# A nanobody against an XRE-family regulator, mutation by mutation

The target, a Sphaerotilaceae transcriptional regulator with an XRE-family helix-turn-helix domain: MTTRPQTPLKRGRPPGSTSFDPATAAAFGRVVRQARLEAGISQESLAYMAGVERSYFGRVERGQNQPTLYVILKVAAALGYEAGALVTLVEQAMVEDATSAE

The starting nanobody (VHH): EVQLVESGGGLVQPGGSLTLSCAASGFTVSTYIMAWYRQAPGKKRELVAGIMPNGDTNYADSVKGRFTISRDNAKNSVYLQMNSLRAEDTAVYYCAARPRITVSDLVPKIYWGQGTLVTVSS

Modelled complex:
Amino acid sequence: MTTRPQTPLKRGRPPGSTSFDPATAAAFGRVVRQARLEAGISQESLAYMAGVERSYFGRVERGQNQPTLYVILKVAAALGYEAGALVTLVEQAMVEDATSAE
Amino acid sequence: EVQLVESGGGLVQPGGSLTLSCAASGFTVSTYIMAWYRQAPGKKRELVAGIMPNGDTNYADSVKGRFTISRDNAKNSVYLQMNSLRAEDTAVYYCAARPRITVSDLVPKIYWGQGTLVTVSS
């Protein structure tokens, strides 16, 4: 009835494939830190308000962990941002970082 | 026009209590992030307490358990109840209002009151 080609797994797939991107993580952390400092909020208080474990949030702010969408939504709410507004600032920060690295 | 008028500052002894008030006009306090900041001489202005539109509150570690922020929507006002006051609480206290930051206006805005002085002295 149906004929379907047998497609083997492609060679050369990177071992340990992850979706972590250091540039994205760094930009997110910097934007969040800047917004937090502008509002005068301590790192501990922001983590508490966002319902995020304190040491994990510290790593996110330093660009050492990539946040989930849920974390982004909670952090944005705690900072008084529409989530889309926060993400727009991250996108702008990534562009700025790329042009500065040249 | 957004306006914030603080009142209730004054001189108080250590261990005493004081209530600060912030009367707002030009917006509805329940739609903005409302906060109290303070600035001691030679120090940066720091957040003391905040209240989100949904009613969630936050506090600086140095004031947790001693200070309480509250909001009265009918009077369009925000309060800071300060108990167990210490010398290090001496500062000018500012009411602040922050509108929600949206994709259509990414420029952060903070509206400030004039400040009210709190002096805690033995």

The site took in the target's helices around A39, M49, A78 and A85, along with the loops at G40–I41 and G80–E82. The nanobody's CDR3 ran along the second of those loops and reached onto the neighbouring helices. Its CDR2 faced target M49 and A78, while framework residues Y37 and L47 met target A39 and G40. Numbering is sequential along each chain and follows no antibody scheme.

All structures and effects on binding described here were computed, and none has been tested by experiment. Each design was built on, and compared with, the best one up to that point, called the baseline.

## CDR1 and the far side of CDR3

I33T, in CDR1, was predicted to leave binding about the same. The isoleucine had only grazed target L79 and G80, and the smaller, more polar threonine just reached G80. With so little contact either way, there was probably little to gain or lose. The starting design remained the baseline.

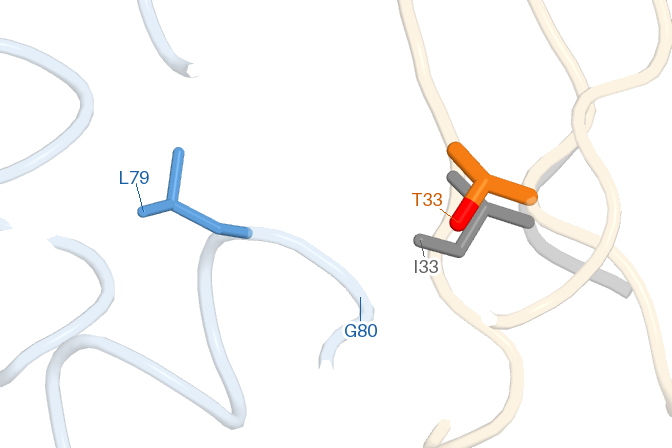
I33T beside target L79 and G80, with the old side chain in gray, the new one in orange and target residues in blue. Only one of the repeated predictions is pictured each time, with dashes for its possible hydrogen bonds; the text counts only contacts that most of the models share.

With P108M, in CDR3, the modelled interaction got stronger. Proline had rested against target E38 alone, whereas methionine also reached A39 and Y81. Its long, flexible, nonpolar side chain plausibly covered an alanine methyl group and an aromatic ring that the compact proline could not reach. This design became the baseline.

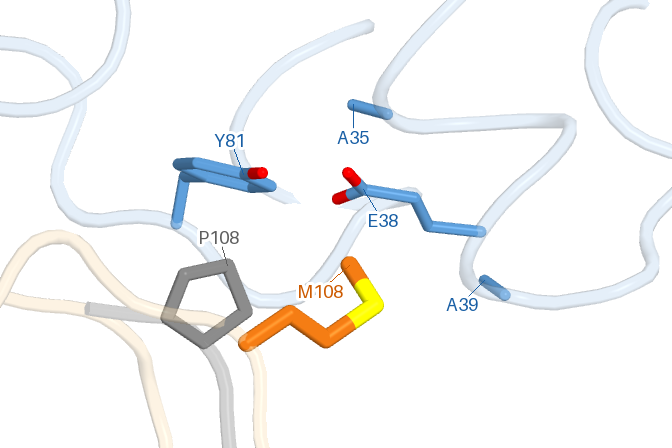
P108M with target A35, E38, A39 and Y81.

## CDR2 and the CDR3 backbone pairing

D56I + I101V was expected to enhance affinity. In CDR2, D56 had made no lasting contact, and the isoleucine that replaced it settled against target M49, a natural hydrophobic partner. In CDR3, valine did what isoleucine had done, making backbone-to-backbone hydrogen bonds with target G80 and E82 and lying against Y81. Nanobody M52 also gained contact with target M49, and nanobody R100 with target Y81.

The added nonpolar contact offered a plausible explanation, but neither mutation was tried alone, so neither could take the credit. Both were carried forward.

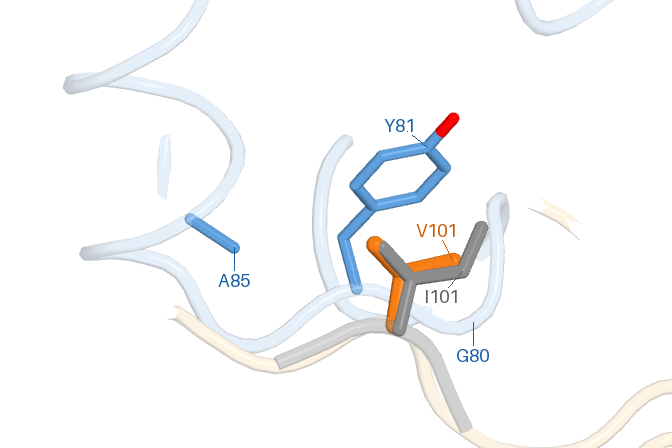
I101V with target G80, Y81 and A85.

V101E + T102F, at adjacent CDR3 positions, was predicted to impair binding severely. In the baseline, V101 had paired with the target's loop and T102 had leaned on target E82. The variant could not be placed reliably on the target, so its contacts were unknown. A new negative charge near E82 or a bulky ring beside the paired backbones might have been responsible. Neither mutation was kept.

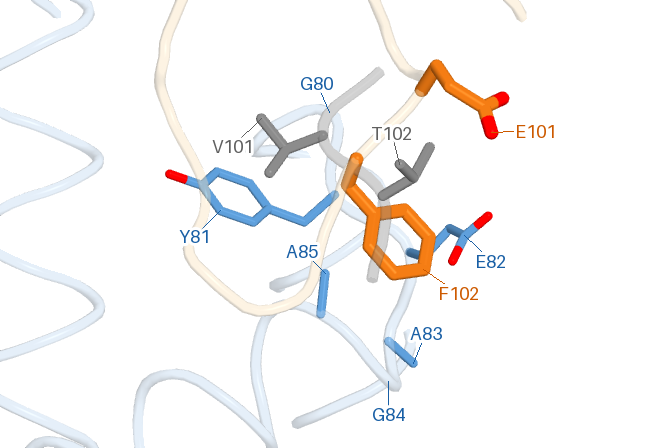
V101E + T102F laid onto the earlier design's pose, beside target G80 through A85.

The CDR2 mutation N58Y was expected to help. Asparagine had contacted target M49, and tyrosine held that contact while extending to I41. A broad aromatic ring probably suited these hydrophobic side chains better than a small polar amide did. Y58 joined I56, V101 and M108 in the baseline.

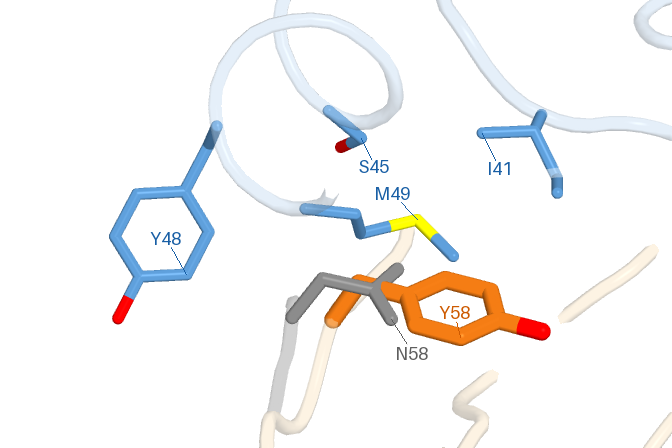
N58Y with target I41, S45, Y48 and M49.

V101P + M108R made the modelled interaction much weaker and was set aside. Proline stayed against target Y81 and kept the backbone hydrogen bond with E82, but lost the one with G80. M108, which in this baseline lay among target A35, E38, A39 and Y81, gave way to an arginine that formed a salt bridge with E38, hydrogen-bonded to Y81 and touched L89. Nanobody L106 also lost contact with target T88. The new polar contacts looked attractive, but the pair as a whole apparently gave up more than it gained.

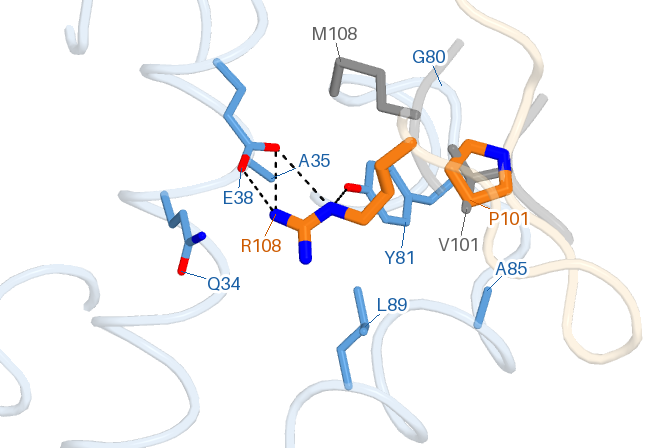
V101P + M108R with target residues including A35, E38, G80, Y81 and L89.

On its own, V101P was expected to reduce affinity sharply. The backbone hydrogen bond with target G80 again disappeared while the Y81 and E82 contacts survived, and nanobody M108 slipped away from target A39. Proline has no amide hydrogen to donate and restricts the backbone's shape, either of which could have spoiled the pairing. It was therefore enough to cause a large predicted loss, leaving the part played by M108R unresolved. Valine stayed.

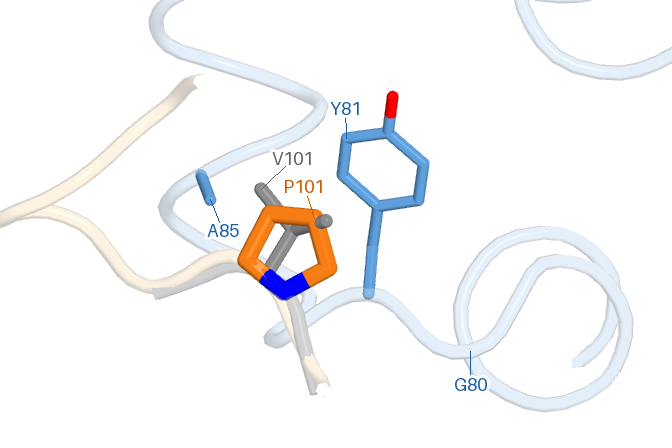
V101P with target G80, Y81 and A85.

## CDR3 along the target's helices and loop

L106D was expected to hurt badly. Leucine had lain across A85, T88 and L89 on one face of a target helix, whereas aspartate left those residues and merely brushed Q92. A short, charged side chain is costly to remove from water and was probably a poor match for this largely nonpolar surface. The baseline kept its leucine.

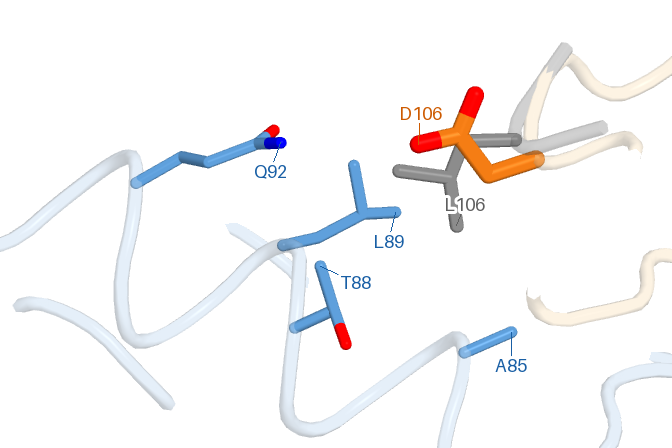
L106D with target A85, T88, L89 and Q92.

One position along, V107I left the modelled interaction essentially unchanged. Neither valine nor isoleucine made consistent contact with the target, which probably explained why the extra carbon mattered so little. A salt bridge appeared elsewhere, between nanobody K64 and target E44, but brought no clear predicted benefit. The mutation was not adopted.

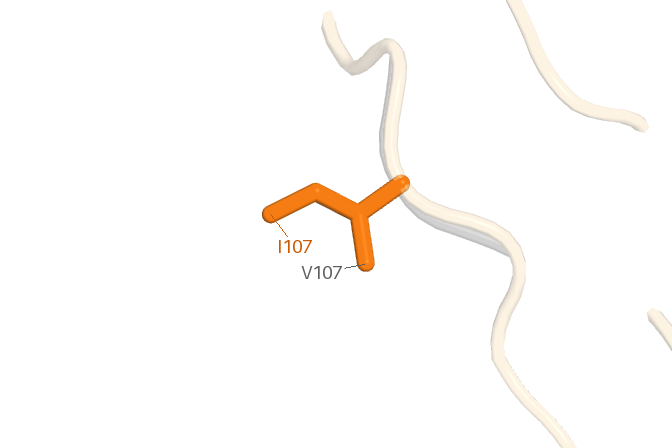
V107I, with no target residue close enough to be drawn.

R98M, at the base of CDR3, was predicted to impair binding greatly. Arginine had rested on target A39 and hydrogen-bonded to the backbone of L79. Methionine, whose side chain cannot donate such a bond, only skimmed A39.

Other contacts shifted too: nanobody M52 traded target M49 for A77, while nanobody Y58 and I110 picked up target Y48 and A39, respectively. These additions apparently did not make up for the arginine, which was retained.

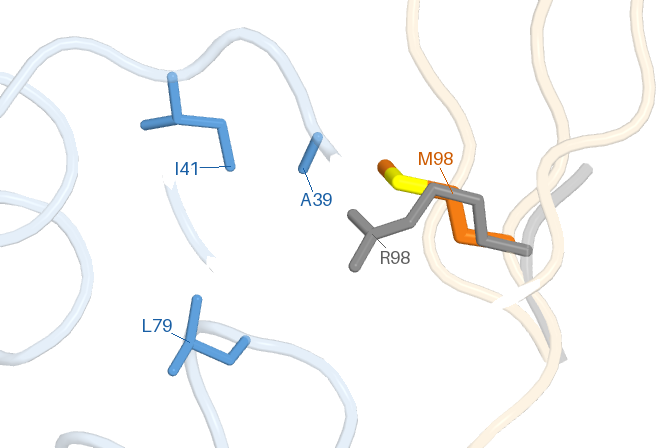
R98M with target A39, I41 and L79.

The modelled interaction also became far weaker with R100H + V101Q. Histidine preserved the arginine's contacts with target Y81 and E82 and added hydrogen bonds to the backbone of G80 and E82. Glutamine maintained the valine's backbone pairing and Y81 contact, but nanobody V103 lost its backbone hydrogen bond to target E82. That loss, or the removal of a positive charge beside the glutamate, may have contributed, though the contacts did not readily explain so large a drop. The pair was discarded.

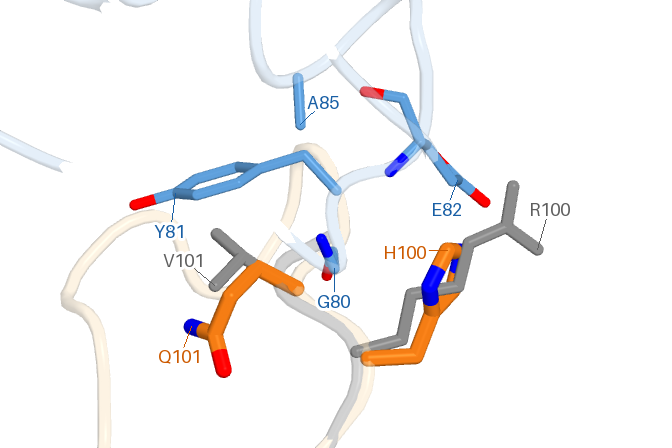
R100H + V101Q with target G80, Y81, E82 and A85.

## CDR2 and the base of CDR3

In CDR2, M52V was expected to reduce affinity. Methionine had reached target M49, while valine made only a glancing contact with A77. Both side chains are hydrophobic, so the likely difference was reach and shape, since valine is short and branches close to the backbone. M52 remained in place.

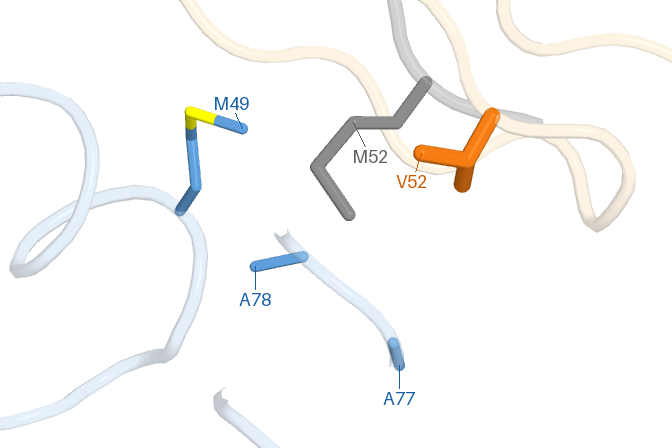
M52V with target M49, A77 and A78.

For R98V, the prediction was a much weaker interaction. Valine had no persistent contact with the target, giving up both the arginine's hold on A39 and its hydrogen bond to the L79 backbone. Nanobody R100 also lost touch with target Y81. Valine seemed to lack both the length and the donor group used at this position, and the baseline stood.

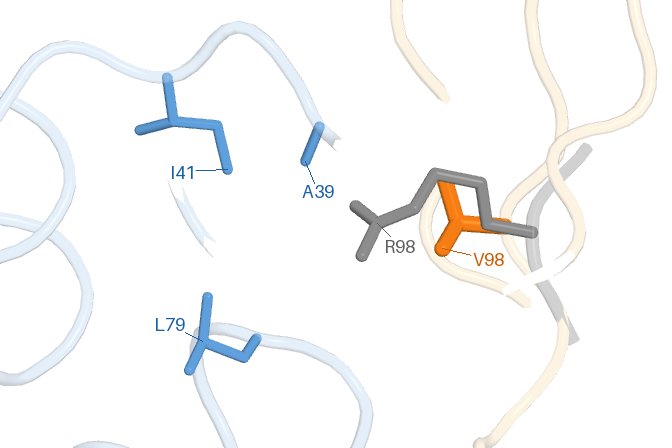
R98V with target A39, I41 and L79.

R98S was expected to hurt a great deal as well, and was not kept. Serine can donate a hydrogen bond, but it engaged neither target A39 nor L79, presumably because it was too short. Together, the methionine, valine and serine designs suggested that neither length nor polarity was sufficient alone. Arginine offered a donor at the end of a long side chain.

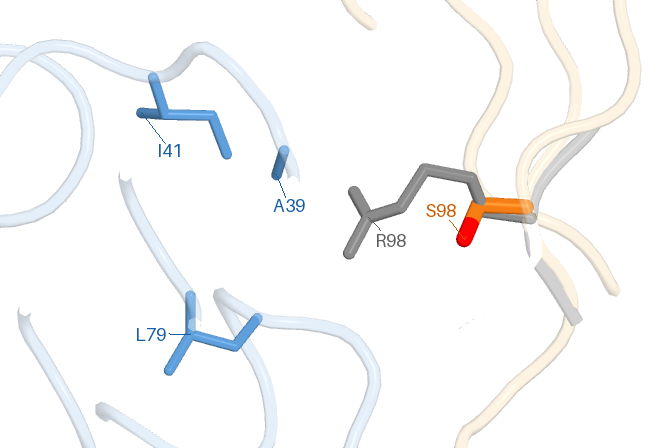
R98S with target A39, I41 and L79.

Next door, P99S was predicted to impair binding. Proline and serine each made only faint contact with target G80, so the direct contacts did not explain the result. Nanobody R100 did lose its contact with target Y81, hinting that the rigid proline helped hold this part of CDR3 in shape. P99 was retained.

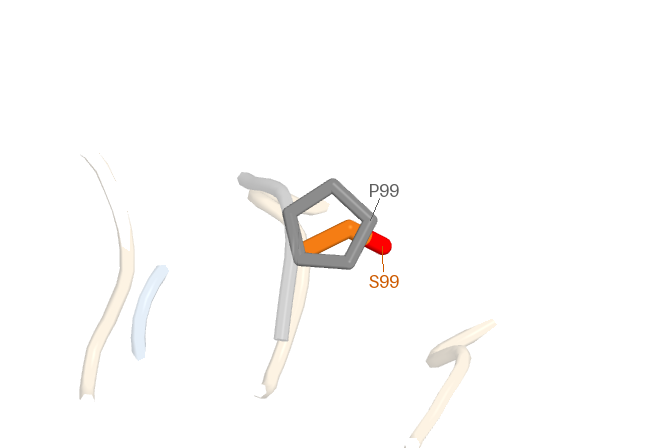
P99S, with no target residue near enough to appear.

## CDR3 side chains facing the helices

With L106Y, the modelled interaction got much weaker. Tyrosine touched the same target residues as leucine, A85, T88 and L89, and nanobody Y58 even gained a contact with target S45. Nothing in those contacts accounted for the loss. The larger, flatter ring or its hydroxyl may have fitted the helix face poorly, since touching the same residues does not guarantee an equally good fit. Leucine stayed in the baseline.

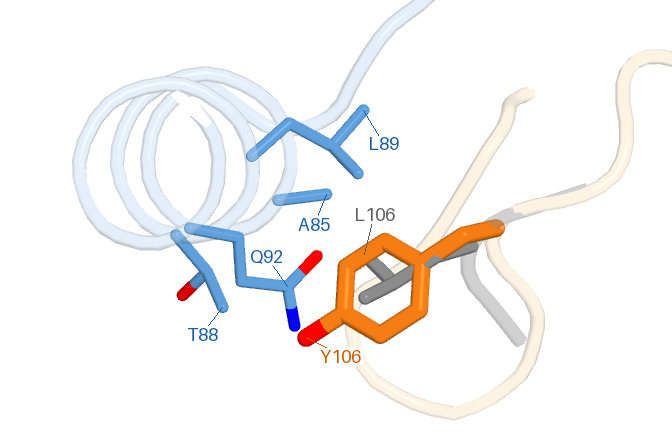
L106Y with target A85, T88, L89 and Q92.

R100E + L106K was expected to reduce affinity steeply. The original arginine had lain against target Y81 and E82, and the leucine against A85, T88 and L89, but no trustworthy arrangement of the complex emerged for the variant. Glutamate could have been repelled by target E82, and lysine would have brought a charge to a mostly nonpolar patch. Their effects could not be separated, and both were dropped.

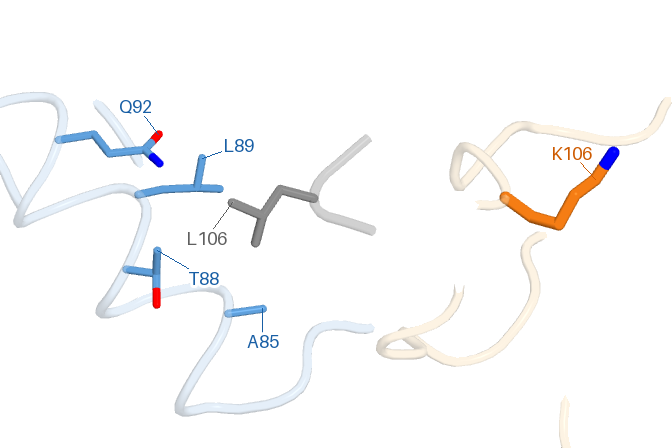
L106K laid onto the earlier design's pose, with target A85, T88, L89 and Q92.

T57F + M108R, combining a CDR2 and a CDR3 mutation, was predicted to impair binding heavily. Phenylalanine, like threonine, scarcely reached target Y48. Arginine formed a salt bridge with target E38 and stayed against Y81, but lacked the methionine's contacts with A35 and A39. Elsewhere, nanobody Y58 gained target Y48, and nanobody L106 lost target T88.

Both designs containing R108 thus gave up similar nonpolar contacts, which cast suspicion on the arginine, although it was never tried alone. The baseline did not change.

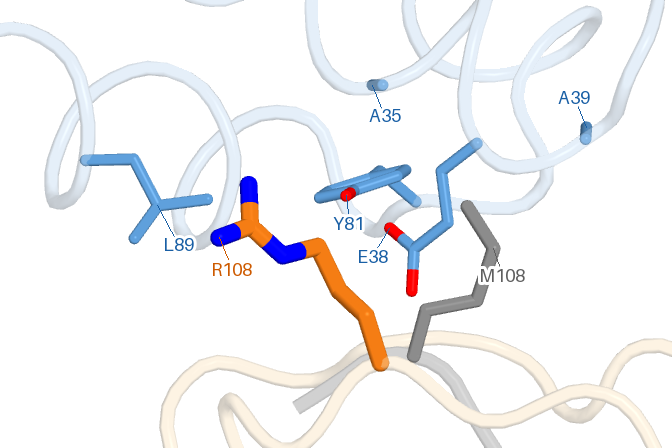
M108R with target A35, E38, A39, Y81 and L89.

V103K + M108Y was expected to hurt severely. Lysine kept the valine's backbone hydrogen bond to target E82 and its contact with G84, but lost A85. Tyrosine lay against target E38 and hydrogen-bonded to its backbone, without the methionine's contacts to A35, A39 and Y81. Nanobody L106 again parted from target T88. Thinner nonpolar contact at either position could have explained the result, and neither mutation was carried forward.

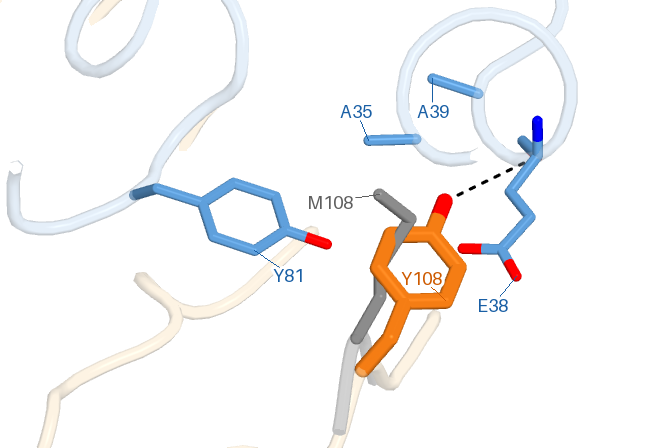
M108Y with target A35, E38, A39 and Y81.

## The whole interface

The best design overall carried D56I + N58Y + I101V + P108M. It was predicted to bind far more strongly than the starting nanobody, and its interface was modelled with confidence.

Its sequence: EVQLVESGGGLVQPGGSLTLSCAASGFTVSTYIMAWYRQAPGKKRELVAGIMPNGITYYADSVKGRFTISRDNAKNSVYLQMNSLRAEDTAVYYCAARPRVTVSDLVMKIYWGQGTLVTVSS

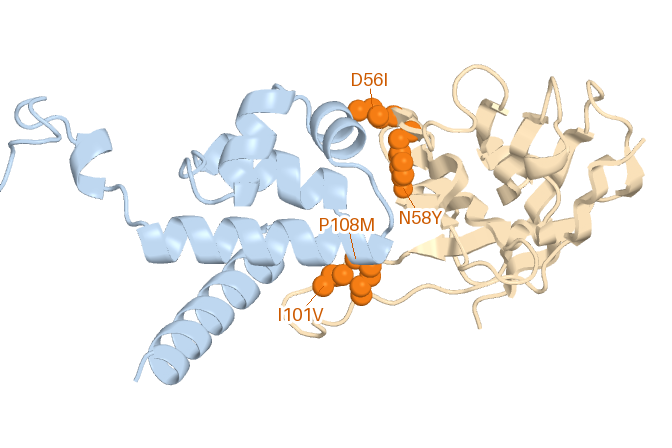
The final complex, with the target in pale blue, the nanobody in pale orange and the side chains that differ from the start as orange spheres.

Against this target, the predictions favored a CDR3 that paired with the backbone of the G80–E82 loop. Nanobody position 101 appeared to need an intact backbone NH, with valine or isoleucine lying against target Y81, while V103 continued the hydrogen bonding to target E82. Arginine was strongly preferred at 98, where it reached the target's L79 backbone, and proline was preferred to serine at 99. R100, T102 and V103 were changed only in pairs of mutations, so the case for keeping each was less direct.

Around that core, the models favored well-fitted hydrophobic side chains: leucine at 106 for target A85, T88 and L89, methionine at 108 for the patch around target A39 and Y81, and methionine at 52 with tyrosine at 58 for the surface around target M49. Isoleucine at 56, which lay against target Y48 in the final model, matched that pattern, though its own contribution was not isolated.

The changes to avoid, by these predictions, were proline at 101, loss of the arginine at 98, aspartate or tyrosine at 106, and a short valine at 52. Designs that traded nonpolar contact at 108 for a salt bridge or hydrogen bond also fared poorly, though always alongside another mutation. What the predictions favored was wider nonpolar contact with the hydrogen bonds to the target's backbone left intact.